Side-chain edits in a minibinder against a hemerythrin-like domain

The target is a hemerythrin-like domain-containing protein from Gammaproteobacteria.

Target sequence: MSNDNNADKVNLTQDIFSALIGNHEIQRALCDKLKKTEGAAQRKAVYEALKLELKAHAAAEERHLYVPVMQHDDGLDLSRHAITEHHEMDEMMETLDDGCIGQEKWDSTCADLIHKVRHHLKEEENKFFKEAKKILDTDLQQRLGSLYQVEYAEFKQAHADD

Starting binder: GKEKYRREIYSDLEEAYKKFPGINLKEFQDIADEFVDKSEDEKDLIVFLRIVKNNAPYAKSEAELDELGEVLKILLKKL

Here is the predicted structure of the unmutated complex.
């Protein structure tokens, strides 16, 4: 059967961690594509797709994972660190969006963004998610998953014509 | 300076207030003022600002803003 879940559709799927990991794979695939794409215009188009994924994912993740987790002593520092990494990615994207930088700076910043994204995803899957699963009970993980997916899909739909 | 952070935090809180005038805007502003005044590390300010920025304008209910308020109090307490 088709495995195309269409990330902009609302699903009553698994818990929030399963939903987040699924979106992480989309981001990894876009990072791979961006690394392999040649040509300034073509690379910018792939970057725009990656930016949409990063933005839709980060906002919903902060609201429905980081904020709930940081309310617990064991999750506060992990959530604060993850937020600073999202901020760093946003700063790199602001640089990439600046129409005044030259292509050399654009390419180096793009490479830095890809590296930061991959590092962030790995750190979350290897550490943050494991600790957060201990903090959040199973029923809450399911409810947060539904909330995350609705907001992720709404963001993507709102920017479909971009 | 810290004043750019305070101004941006206020802007996001005022946007939430426009959507949900039943919240206690003054209480949020008092928490933000104390946090900004006491913060010695820019990273603490960035985290606070980003939590406000990514939650306040996107809240769908007063209950979500109440939860945000509790998170901001936790950040202030740990400062």
């Amino acid at each position: 059967m088709s495995n195309d879940n269409n990330a902009d559709k609302v699903n009553l799927t698994q818990d929030i961690f399963s939903a987040l990991i699924g979106n992480h794979e989309i981001q990894r695939a876009l990072c791979d594509k961006l690394k392999k794409t040649e040509g300034a215009a073509q690379r910018k188009a792939v970057y725009e797709a990656l930016k949409l994924e990063l933005k839709a994912h980060a906002a919903a993740e902060e609201r429905h994972l980081y904020v709930p987790v940081m309310q617990h002593d064991d999750g506060l520092d992990l959530s604060r660190h993850a937020i600073t990494e999202h901020h760093e990615m946003d700063e790199m994207m602001e640089t990439l969006d600046d129409g005044c930088i030259g292509q050399e700076k654009w390419d180096s910043t793009c490479a830095d963004l890809i590296h930061k994204v991959r590092h962030h995803l790995k750190e979350e899957e290897n550490k943050f998610f494991k600790e957060a699963k201990k903090i959040l009970d199973t029923d809450l993980q399911q409810r947060l998953g539904s909330l995350y997916q609705v907001e992720y899909a709404e963001f993507k739909q709102a920017h479909a014509d971009d | 300076g810290k004043e750019k952070y305070r101004r941006e935090i206020y802007s996001d809180l005022e946007e939430a207030y426009k959507k949900f005038p039943g919240i206690n805007l003054k209480e949020f502003q008092d928490i933000a003022d104390e946090f900004v005044d006491k913060s010695e590390d820019e990273k603490d300010l960035i985290v606070f600002l980003r939590i406000v920025k990514n939650n306040a304008p996107y809240a769908k209910s007063e209950a979500e803003l109440d939860e945000l308020g509790e998170v901001l109090k936790i950040l202030l307490k740990k400062l």

All structures and binding effects here are computed estimates, and none has been tested experimentally.

1. R50F replaces an arginine on binder helix 3 that forms salt bridges with target E62 and D90 and lies against E62, I83, H86 and H87. With this edit, the binder is predicted to bind far less tightly, so the starting design remains the current lead. The ring still touches target E62, I83 and H86, but packing apparently cannot make up for the lost charge pairs.

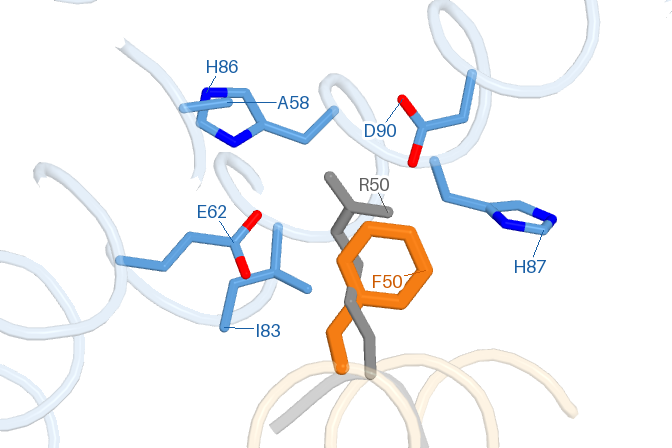
Binder edit R50F, with the old side chain in gray, the new one in orange, and target residues including E62, I83, H86 and D90 in blue. These views use one predicted model apiece and draw its polar contacts as dashes; the text follows the consensus of the predictions, so the two can differ.

2. R50N puts a short, neutral amide in place of the same arginine between target E62 and D90. Basically, it pushes predicted binding downward and is dropped. N50 touches only target I83. Polarity alone seems insufficient without arginine's reach and charge.

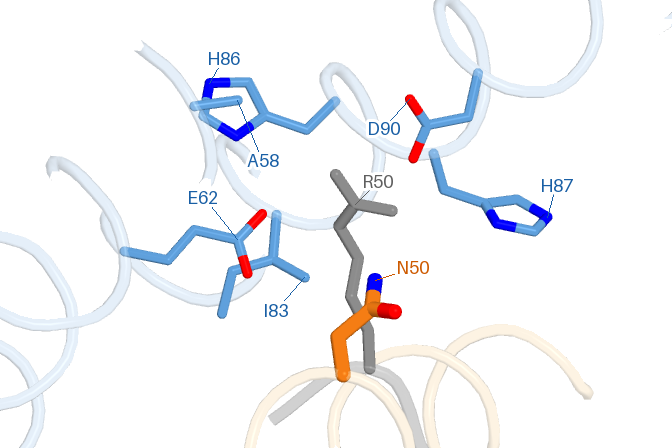
Binder edit R50N beside target E62, I83 and D90.

3. K78F, on binder helix 4, replaces a lysine that pairs with target D73 and rests against L76. Predicted affinity is essentially unaltered, and the current lead keeps K78. Phenylalanine retains the contact with target L76 without the salt bridge, suggesting that this particular charge pair adds little.

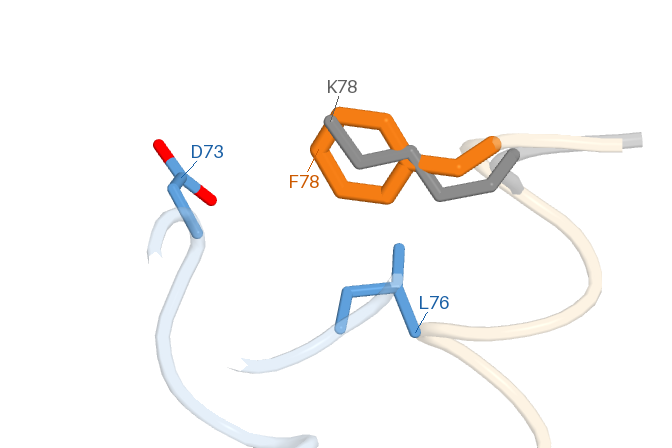
Binder edit K78F with target D73 and L76.

4. R50I swaps the arginine that bridges target E62 and D90 for a branched hydrocarbon. Computed binding goes down, so R50 stays. Isoleucine touches target I83 and H87 but offers nothing to either carboxylate, which is the likely cost.

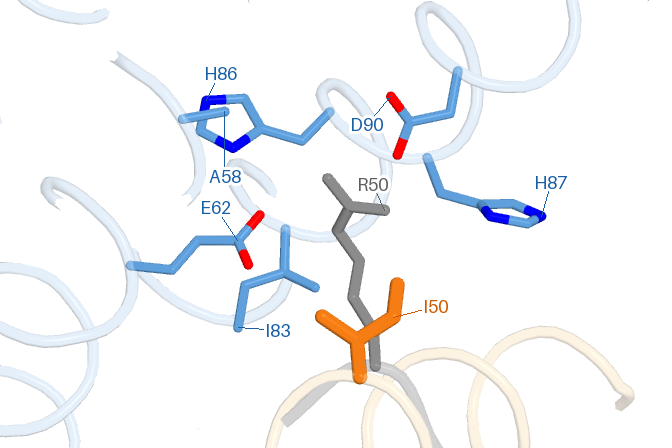
Binder edit R50I among target E62, I83, H87 and D90.

5. R50V, K60I and I74R come together. In the current lead, R50 pairs with target E62 and D90, loop residue K60 pairs with target E154, and I74 on helix 4 touches target Q71. The combination is predicted to strongly disfavor complex formation and is discarded. V50 only rests against target E62 and I83, I60 has no lasting contact, and binder N54 loses its hydrogen bond to target E62. R74 gains a salt bridge to target D73 and hydrogen bonds to the backbone of M70 and Q71, but the losses presumably outweigh these gains.

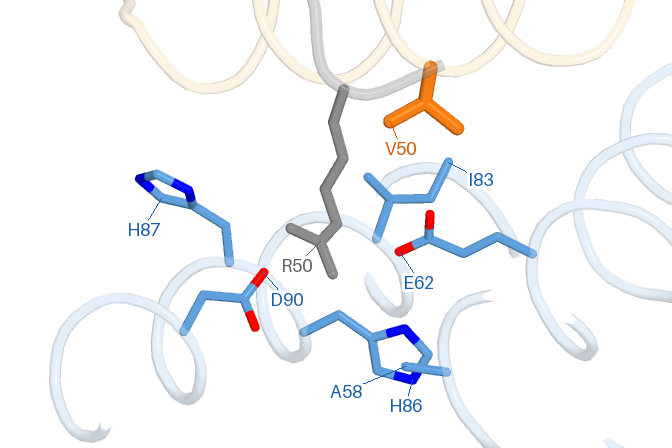
Binder edit R50V with target E62, I83 and D90.

6. I74K changes only the isoleucine lying against target Q71. With it, the binder is predicted to bind more tightly, and this becomes the current lead. K74 keeps that contact and takes over the salt bridge to target D73 from binder K78, which now pairs with target D77. Lysine probably suits the site because its hydrocarbon stem can pack while its charged tip reaches the acid.

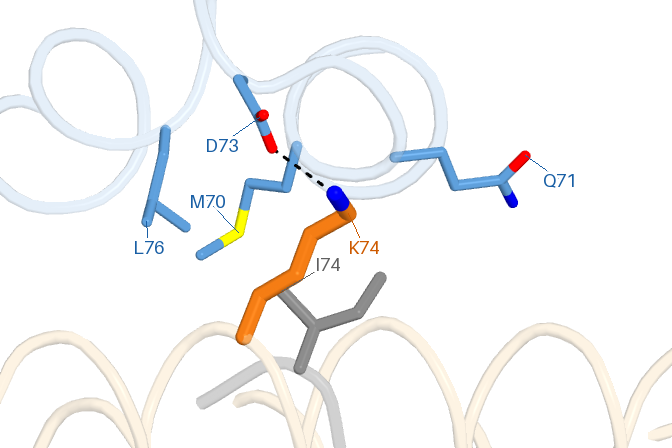
Binder edit I74K near target M70, Q71, D73 and L76.

7. K74D reverses the charge of the lysine that touches target Q71 and pairs with D73. This pushes modeled binding downward, and K74 is retained. The aspartate sits close to target D73, so repulsion likely replaces attraction.

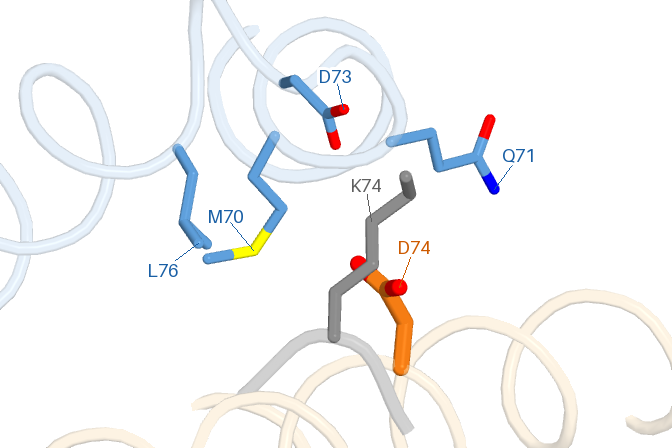
Binder edit K74D beside target Q71 and D73.

8. V71L enlarges a valine on binder helix 4 that contacts target M70 and Q71. Expected affinity is about the same, and V71 stays. Leucine keeps target M70 but leaves Q71, and binder K74 and L75 also lose some packing, while V47 regains target R80. The extra carbon seems tolerated without being useful.

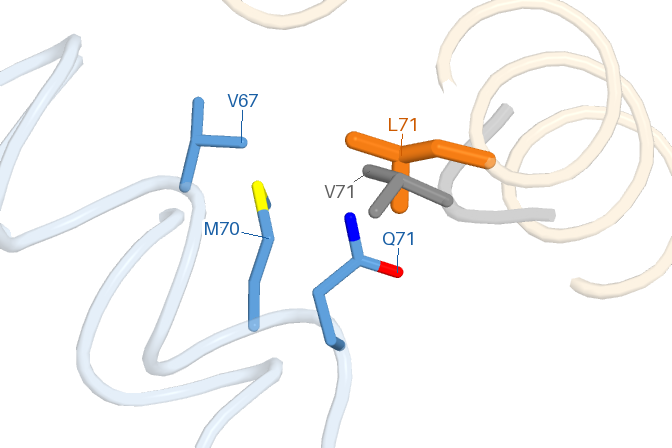
Binder edit V71L with target V67, M70 and Q71.

9. Y58K, E67Q and L75Y are combined. Binder Y58 on helix 3 rests against target R63; on helix 4, E67 grazes target Q71 and L75 contacts target M70 and R80. Predicted binding goes up, and all three edits enter the current lead. K58 keeps target R63 and adds a salt bridge to E151, while Q67 and Y75 have the same partners as their predecessors. The salt bridge is a tempting explanation, but this step cannot separate the edits.

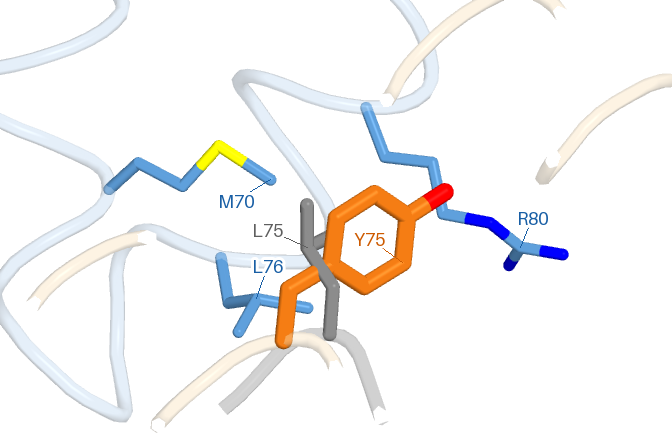
Binder edit L75Y among target M70, L76 and R80.

10. R50N, N54K and K58H all fall on binder helix 3, where R50 pairs with target E62 and D90, N54 hydrogen-bonds to target E62, and K58 contacts target R63 and E151. Relative to the current lead, the set is predicted to disfavor complex formation, and it is not kept. K54 forms a salt bridge with target E62, but N50 touches only target I83, and H58 just brushes target R63. A nearby positive charge apparently does not offset the combined losses.

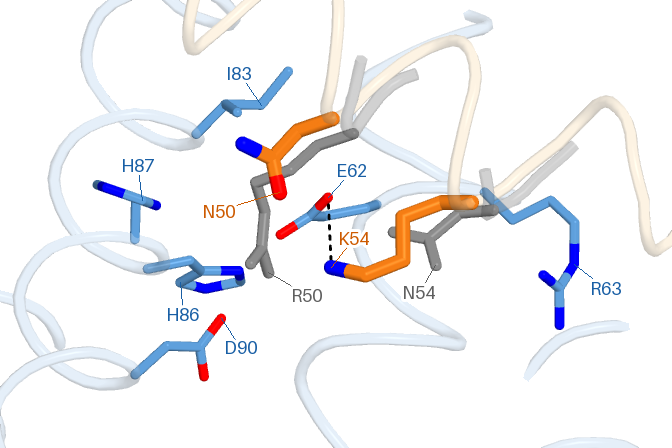
Binder edits R50N and N54K with target E62, R63, I83 and D90.

11. K58Y restores tyrosine in place of the lysine that lies along target R63 and pairs with E151. The binder is expected to bind about as tightly, so the current lead keeps K58. Y58 still contacts target R63, and binder N54 regains a backbone hydrogen bond with that residue. Since losing the salt bridge costs little, the gain in step 9 more likely comes from E67Q, L75Y or both, though their contacts do not show why.

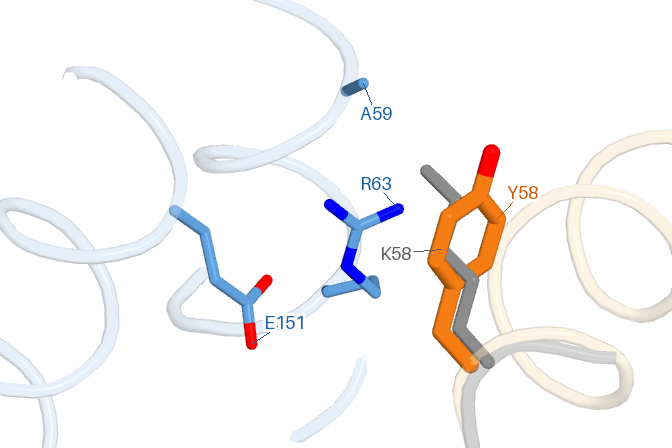
Binder edit K58Y near target A59, R63 and E151.

12. I51V trims a carbon from an isoleucine on binder helix 3 that touches target M70 and I83. It pushes predicted binding upward and joins the current lead. V51 contacts target V67 and M70, and binder K58 gains a backbone hydrogen bond with target R63. The smaller side chain may let the helix settle more comfortably against this nonpolar patch.

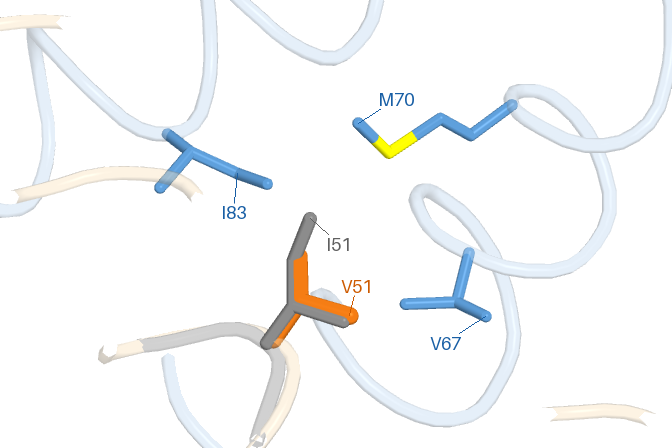
Binder edit I51V with target V67, M70 and I83.

13. V71A, K74Y and Y75L alter binder helix 4. V71 contacts target V67, M70 and Q71; K74 touches target Q71 and L76 and pairs with D73; Y75 rests on target M70. Predicted affinity is compromised, and the current lead stands. A71 reaches only target Q71, while L75 keeps target M70. Y74 lies against target M70, Q71 and H72 and hydrogen-bonds to D73. Thinner packing at binder position 71 and the lost charge at 74 are both plausible causes, but neither is isolated.

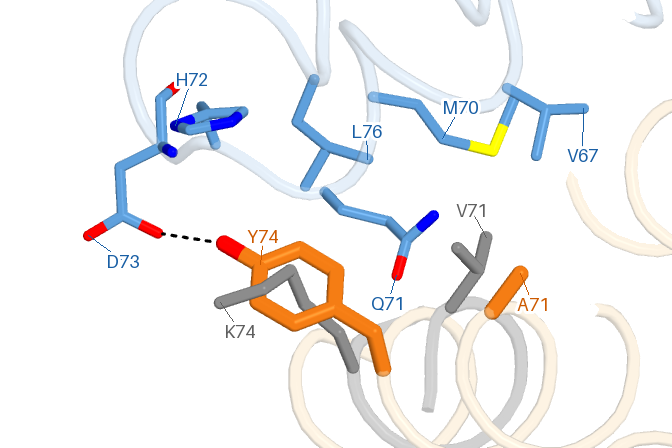
Binder edits K74Y and V71A among target V67, M70, Q71, H72 and D73.

14. V71Y puts a large ring where valine meets target V67, M70 and Q71. Modeled binding goes down, and the edit is dropped. Y71 keeps only target Q71, and binder K74 loses its contacts with target Q71, D73 and L76. The ring is probably too bulky for the site and disturbs its neighbor.

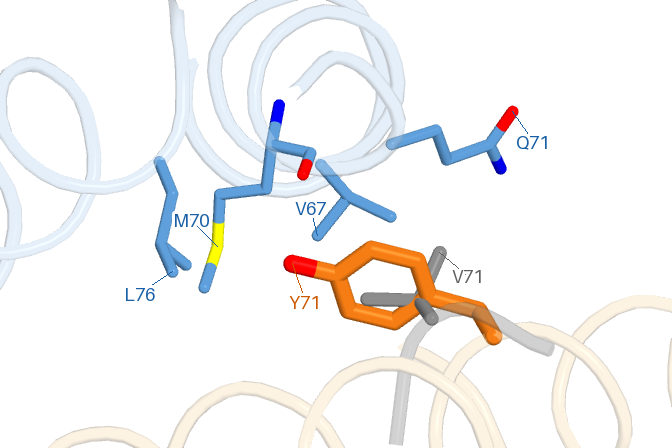
Binder edit V71Y beside target V67, M70, Q71 and L76.

15. R50L, K60G and Y75N replace the arginine paired with target E62 and D90, a loop lysine now only grazing target R63, and the tyrosine on target M70. Together they are predicted to strongly disfavor the complex, and none is carried forward. L50 touches only target I83, G60 makes no consistent contact, and N75 trades target M70 for a hydrogen bond to R80. Losing R50 is a likely contributor, given the single edits there, though the other changes may add to the cost.

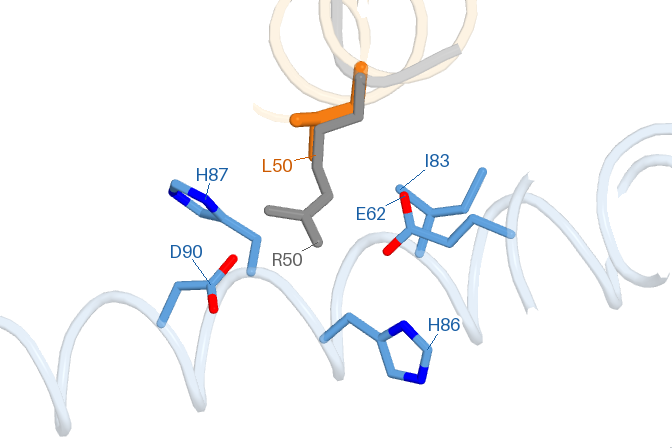
Binder edit R50L with target E62, I83 and D90.

16. I46H, K60E and E64W are made together. Binder I46 on helix 3 lies against target H87, K60 skims target R63, and E64 on helix 4 forms a salt bridge with that same arginine. The binder is predicted to bind far less tightly, leaving the current lead in place. H46 keeps target H87 and adds a hydrogen bond to it, but E60 has no stable partner and W64 hardly reaches target R63. The lost salt bridge may explain part of the drop.

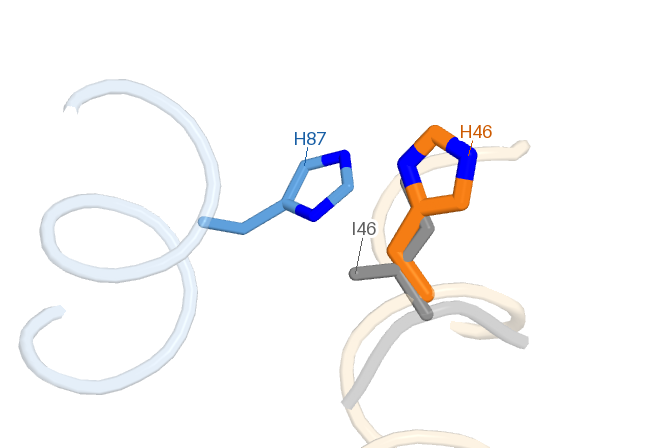
Binder edit I46H next to target H87.

17. E64I alone removes the glutamate paired with target R63. It pushes computed binding downward, so E64 stays. I64 makes no sustained contact, and binder K58 loses its salt bridge to target E151 and its backbone hydrogen bond with R63, ending up near that arginine's positive charge. The glutamate probably both holds the arginine and makes a neighboring lysine easier to accommodate.

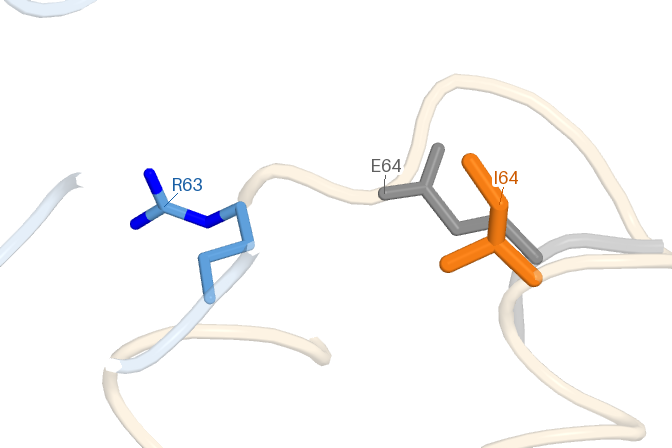
Binder edit E64I next to target R63.

18. I46M, V47F and A59Q are combined. Binder I46 touches target H87, V47 on the same helix contacts target R80 and I83, and loop residue A59 grazes target R63. Predicted affinity is severely compromised, and the set is discarded. M46 and Q59 keep the old partners. F47 additionally reaches target M70, while binder V51, K74 and Y75 lose target V67, L76 and M70, respectively. Crowding by the ring is a reasonable guess, though V47F is not tested alone.

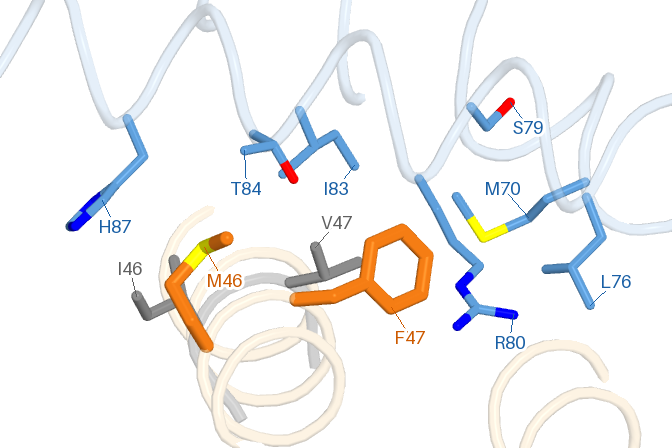
Binder edits V47F and I46M with target M70, R80, I83 and H87.

The best design overall is the one from step 12, carrying I51V, Y58K, E67Q, I74K and L75Y. It is predicted to bind far better than the start, and its interface is modeled with confidence.

Final binder: GKEKYRREIYSDLEEAYKKFPGINLKEFQDIADEFVDKSEDEKDLIVFLRVVKNNAPKAKSEAELDQLGEVLKKYLKKL

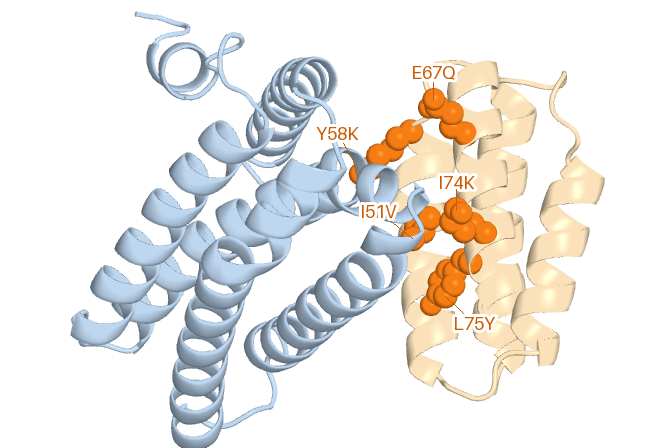
The final complex, with the target in pale blue, the binder in pale orange, and side chains that differ from the start as orange spheres.

Against this target, the predictions favor compact nonpolar side chains and well-placed charges along binder helices 3 and 4. The clearest preference is arginine at binder position 50, where it reaches target E62 and D90 while lying along I83, H86 and H87. Position 64 favors an acid facing target R63, and position 74 favors lysine facing target D73. Charge seems less important at binder positions 58 and 78, where an aromatic residue does about as well despite losing a salt bridge.

Around target V67 and M70, the predictions favor modest size: valine beats isoleucine at binder position 51, and valine or leucine serves at 71. The best design also places I46 on target H87, V47 on target R80 and I83, and Y75 on target M70, with D44 pairing with target R80 and N54 hydrogen-bonding to target E62. No single edit tests these positions, and the apparent benefit of Y75 cannot be separated from that of Q67.

The changes to avoid in the binder, on these predictions, are a neutral replacement for R50, a hydrophobic replacement for E64, an acid at 74, and a bulky ring at 71 or, less certainly, at 47.